# A nanobody against peptidyl-tRNA hydrolase, substitution by substitution

Let's begin with a glutamate. It sat on a helix of our target, the peptidyl-tRNA hydrolase from Emdodecavirus, and a nanobody's CDR2 loop met it with a run of backbone hydrogen bonds. Every structure and every effect on binding here came from computation rather than experiment.

Here is the target: MPMPNGMPILYILMRTDLASLNPGKMAAQASHAANMSVGSGRKDAPNLVYAWERETPSHCGTTIVLDGGSMENINDIINEIAVKNFGSDAEFSYGIWHDPSYPLRDGNFTHLIPLDVCGWVFTRAGDPAQQVLSTLELHP

And here is the starting nanobody: EVKLVESGGGLVQPGGSLRLSCAASGSTSVLRTLGWYRQTPGKQRDLVADIFKFGTTDYGDSVKGRFTISRDNTKNTVYLQMNSLKPEDTAVYYCYGSGRKGDEYWGQGTQVTVSS

Structure prediction before any mutation:
Amino acid sequence: MPMPNGMPILYILMRTDLASLNPGKMAAQASHAANMSVGSGRKDAPNLVYAWERETPSHCGTTIVLDGGSMENINDIINEIAVKNFGSDAEFSYGIWHDPSYPLRDGNFTHLIPLDVCGWVFTRAGDPAQQVLSTLELHP
Amino acid sequence: EVKLVESGGGLVQPGGSLRLSCAASGSTSVLRTLGWYRQTPGKQRDLVADIFKFGTTDYGDSVKGRFTISRDNTKNTVYLQMNSLKPEDTAVYYCYGSGRKGDEYWGQGTQVTVSS
């Protein structure tokens, strides 16, 4: 799907290696990551987040959830983004959503474990970070 | 562990072309980069080209515009297309890989000789 250059985008890099990450949990985890991304992005990439929030009257911008694979793969994606963006004036912001209390059900019990679940990246279409992200598949 | 095996070296005339291949095997999921360094006798190994897992590339200044690196992640293989070869490109070319923890892997090297 083509996007005009400069369009602000939030990407969510969702793990696909967790059987416990059903659609409801995925939606909750993506929501946590989006909330974190705005907080961090206002510090790291204020003009980008401002533009992203003003894309619509409801103050939500374009958000795309990608197949991140394992956390190791997500970290590799983020590392390559940082490398490709080095020396560029392009704003971007990124992070990892770490859920300190990720729920796992085991019979009659729910266990709360600390777990890295997804990554996030704020960028603009055509910027170095987006060029790396454009090689990835959408989340199934 | 990771094993790197080069192929494609040889003798070529100035202005000619060669394509090097490097197949990675073993614990290849740890690799962030694959690429090529070259070495002439008495000198240090110099970066020729490398490529990251998702396609980001870097080239040594002396080869920009003449050499192209590419990567096939399904085959864990990196290719170096070398065009417009010059006598100063004569060297042993080593496949090189780096992992997430800074671990380094080297191939045995393949000789490229550019001579009339």

Numbering runs sequentially along each chain, without an antibody scheme. That glutamate was target E80, and its hydrogen-bond partners were binder K53, F54, G55 and T56, with F52 resting against it. One helical turn away, target D76 formed salt bridges with binder R32, K53 and R100. A script chose the substitutions, and each mutant was built on the current lead, initially this starting nanobody.

## 1. K53->Y and G55->R

When it came to K53->Y with G55->R, predicted binding got far worse. In CDR2, K53 had paired with target D76, and both positions had made backbone hydrogen bonds to target E80. The mutant could not be placed reliably on the target. Tyrosine removed a charge and arginine may have crowded the loop, but their effects could not be separated.

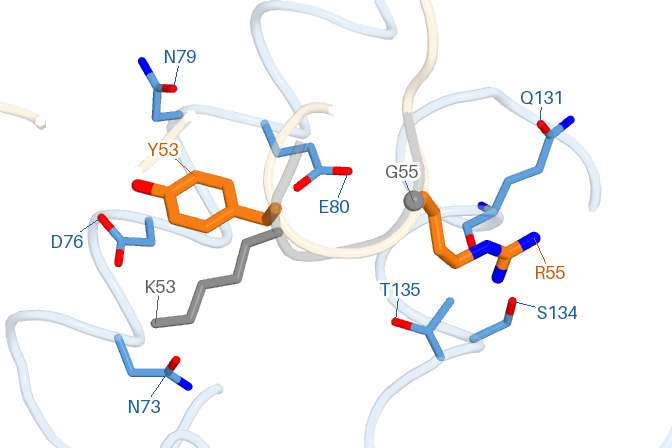
K53->Y and G55->R laid onto the earlier pose near target D76 and E80, with old side chains gray, new ones orange and target residues blue. In every panel, a dashed line is a polar contact in that particular model; a bond that most other predictions lack is treated as absent in the text.

## 2. T56->G and R100->Y

Against the current lead, T56->G with R100->Y was predicted to make a much poorer binder. T56 in CDR2 had hydrogen-bonded to target E80 and leaned against K84, while R100 in CDR3 had touched target E72 and paired with D76. No convincing arrangement emerged, plausibly because a hydroxyl and a positive charge had both been withdrawn from an acidic surface.

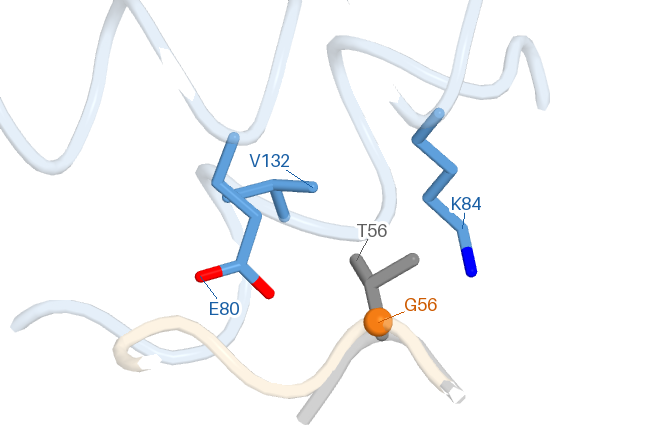
T56->G laid onto the earlier pose, with target E80, K84 and V132.

## 3. L34->M

As far as modelled binding went, L34->M was severely detrimental. This CDR1 leucine had made no consistent contact with the target, yet with methionine the binder's placement became uncertain. The contacts did not explain this, though the branched leucine may have supported the loops from within.

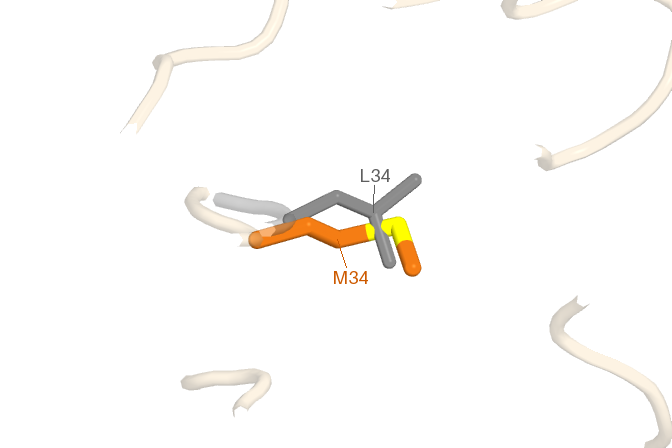
L34->M, with no target residue close enough to draw.

## 4. S29->D and F54->R

For the mutant carrying S29->D and F54->R, computed association was strongly disfavored relative to the current lead. S29 in CDR1 had lacked a regular partner, but F54 in CDR2 had nestled against target D76, I77, E80 and L136. No dependable complex remained. Arginine would probably suit the nonpolar I77 and L136 poorly, although the new aspartate could also have contributed.

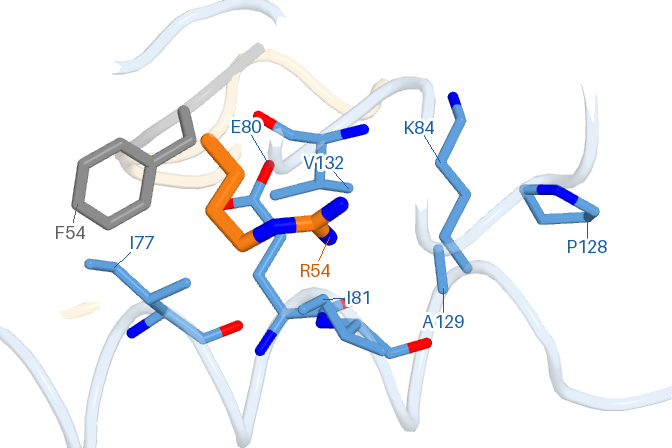
F54->R laid onto the earlier pose, with target residues including I77, E80, I81 and V132.

## 5. F54->R and R100->Y

The bottom line on F54->R with R100->Y was much poorer predicted binding. The binder gave up both the ring lying against target I77 and L136 and a salt bridge to target D76, and it found no clear position. Each substitution had now appeared with different companions, but neither had been isolated.

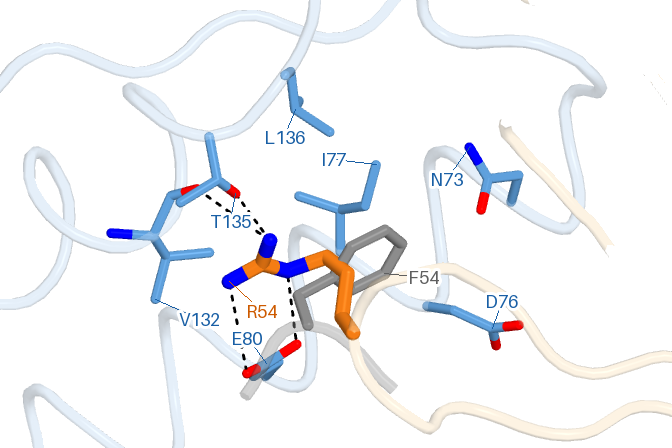
F54->R among target residues including D76, I77, E80 and L136.

## 6. S29->N

With S29->N, the binder's modelled hold on the target was essentially unchanged. Neither serine nor asparagine engaged the target consistently, so this looked like a mild polar exchange outside the interface. The starting nanobody was still the current lead.

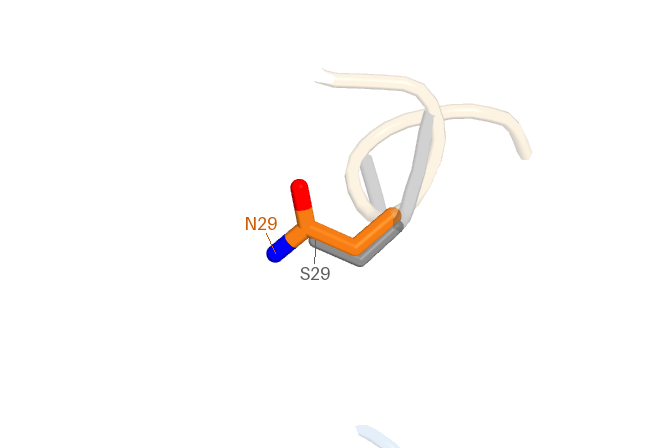
S29->N, with no target residue within drawing range.

## 7. F52->M

Now, when it came to F52->M, predicted binding got better. Methionine lay against target E80 and V83, just as phenylalanine had. Since the partners were the same, we can only infer that a flexible nonpolar chain fitted this patch of helix more comfortably than a rigid ring. This CDR2 mutant became the current lead, carrying M52 forward.

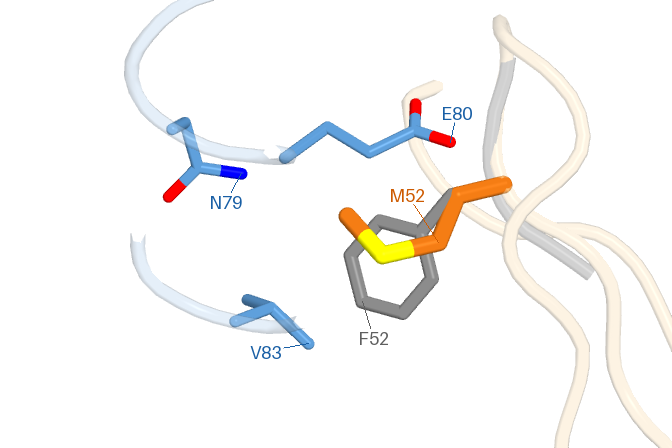
F52->M beside target N79, E80 and V83.

## 8. K101->Y

Against the current lead, K101->Y was predicted to leave binding about the same. The CDR3 lysine had made no lasting contact, and tyrosine only grazed target E72. Elsewhere, binder R32 settled against target D76. These small additions brought no clear gain, and the substitution was not kept.

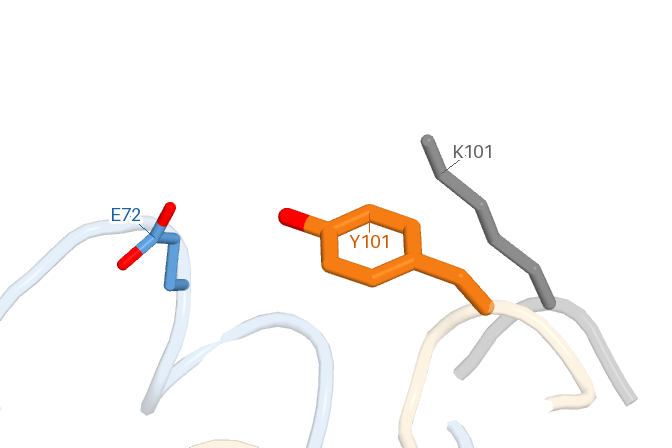
K101->Y near target E72.

## 9. F54->W and G55->N

For computed binding, F54->W with G55->N was highly detrimental. F54 had fitted against target residues including I77 and L136, and G55 had offered its backbone to target E80. With both CDR2 side chains enlarged, the complex could not be modelled with confidence. Crowding was a reasonable suspicion, at either position or both.

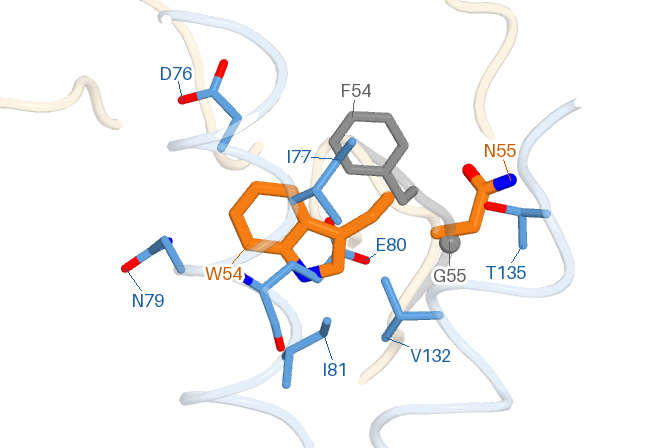
F54->W and G55->N laid onto the earlier pose, with target residues including D76, I77 and E80.

## 10. R32->D

For the binder carrying R32->D, predicted association was heavily disfavored relative to the current lead. R32 in CDR1 had formed a salt bridge with target D76 and rested against N79; the mutant had no trustworthy placement. This substitution came alone, and the likely explanation was that attraction to D76 had turned into repulsion.

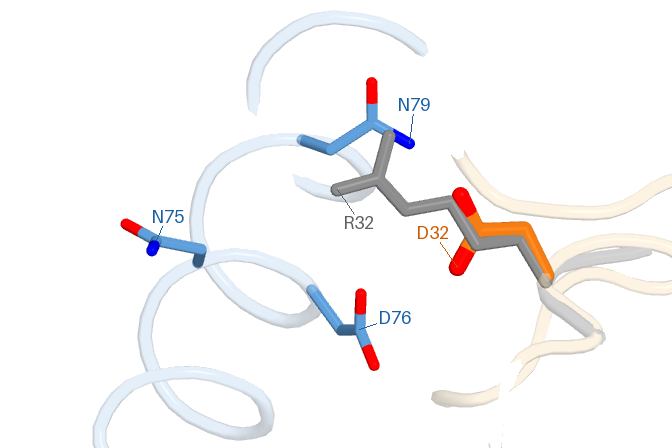
R32->D laid onto the earlier pose, with target N75, D76 and N79.

## 11. R32->N and G55->Q

The bottom line on R32->N with G55->Q was poorer predicted binding, though the drop was milder. N32 merely brushed target D76, losing the salt bridge and the contact with N79. Q55 preserved the backbone hydrogen bond to target E80, so that bond did not require glycine, and binder K53 gained a hydrogen bond to target N73. The lost charge seemed the likelier cause, and neither substitution was kept.

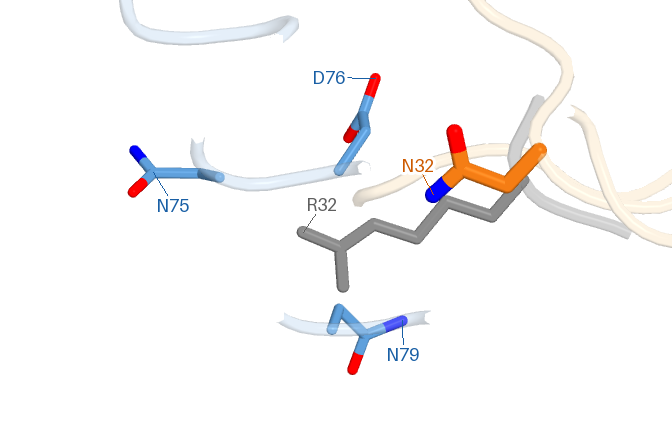
R32->N beside target N75, D76 and N79.

## 12. K53->E and R100->K

With K53->E and R100->K, the binder's computed hold loosened sharply. Both original residues had formed salt bridges with target D76, and no well-defined complex survived. Glutamate presumably repelled that aspartate. Lysine kept the charge at position 100, but its shorter reach could have mattered too.

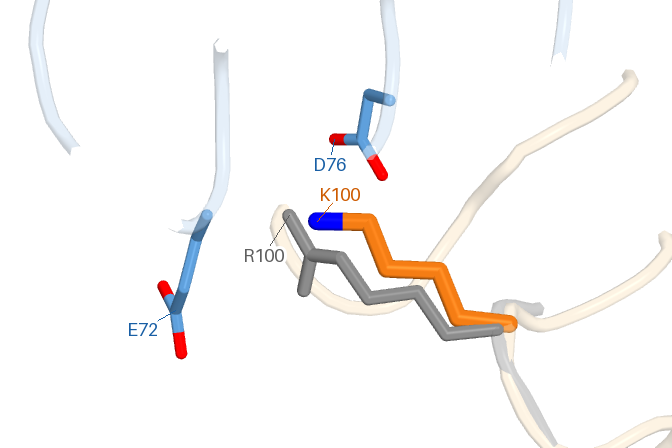
R100->K laid onto the earlier pose, with target E72 and D76.

## 13. F54->W

When it came to F54->W alone, predicted binding got far worse. Phenylalanine's contacts with target D76, I77, E80 and L136 gave way to an uncertain placement. So tryptophan was damaging even without G55->N, which suggested that the ring's size and shape mattered as well as its aromatic character.

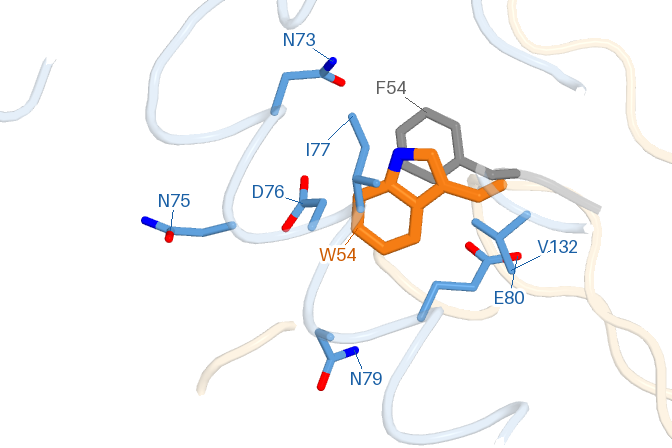
F54->W laid onto the earlier pose, with target residues including D76, I77, E80 and V132.

## 14. R32->Y and R100->H

Against the current lead, R32->Y with R100->H was predicted to make a much poorer binder. Both arginines' salt bridges to target D76 disappeared, and the nanobody shifted. Y32 lay against target D76, I77 and E80, hydrogen-bonding to the last. H100 reached target D67, G68 and G69, with hydrogen bonds to D67, N73 and the backbones of G69 and S70.

CDR2 changed partners too. Binder F54 gained a backbone hydrogen bond to target K84, and binder T56 met target V83. However, M52 lost its contact with V83, and K53 lost its bonds to target D76 and E80. Apparently the new contacts could not replace the charge pairing.

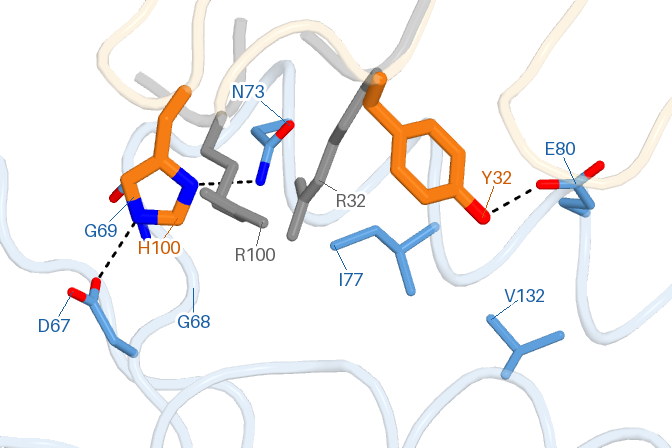
R32->Y and R100->H, with the old binder laid onto the new pose near target residues including D67, G69, N73, I77 and E80.

## 15. S98->K and G102->D

As far as predicted binding went, S98->K with G102->D was beneficial. Neither CDR3 position touched the target consistently before or after, so the contacts offered no explanation. The opposite charges might have steadied the loop bearing R100, but that was conjecture, and neither substitution could take the credit alone. Both were kept.

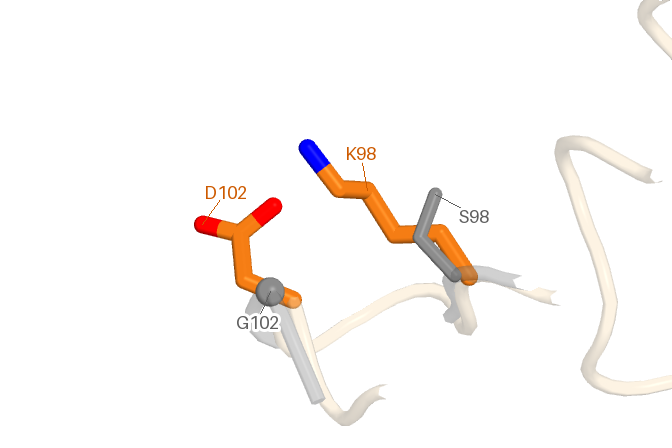
S98->K and G102->D, with no target residue near enough to draw.

## What this target wants from a binder

The best design combined F52->M, S98->K and G102->D. It was predicted to bind far better than the starting nanobody, with moderate confidence in its modelled interface.

Here is its sequence: EVKLVESGGGLVQPGGSLRLSCAASGSTSVLRTLGWYRQTPGKQRDLVADIMKFGTTDYGDSVKGRFTISRDNTKNTVYLQMNSLKPEDTAVYYCYGKGRKDDEYWGQGTQVTVSS

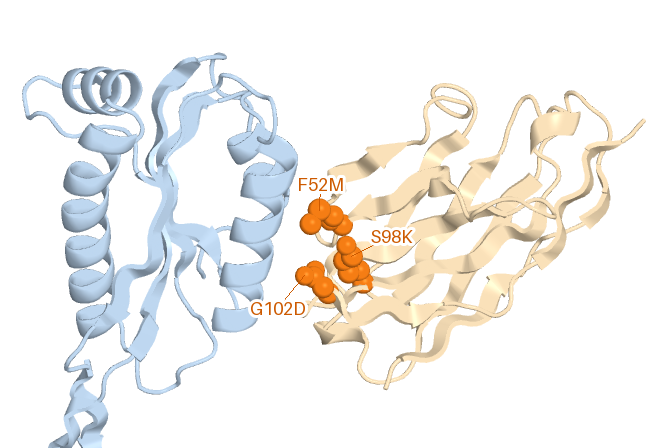
The whole final complex, with the target pale blue, the binder pale orange and side chains that differ from the start as orange spheres.

So what should you take away? The predictions favored positive side chains around target D76, supplied by binder R32, K53 and R100, with the cleanest evidence at position 32. Around target E80, they favored the backbone hydrogen bonds of binder positions 53 to 56, with T56 adding its hydroxyl. For nonpolar contact, they preferred methionine at 52 against target V83 and phenylalanine at 54 against target I77 and L136. Away from direct contact, they favored binder K98 and D102 as a pair.

They argued against removing or reversing the positive charges facing D76, enlarging binder F54 to tryptophan, and exchanging binder L34 for methionine. Arginine at 54 and replacements of G55 or T56 also deserved caution, although these were only seen alongside other substitutions.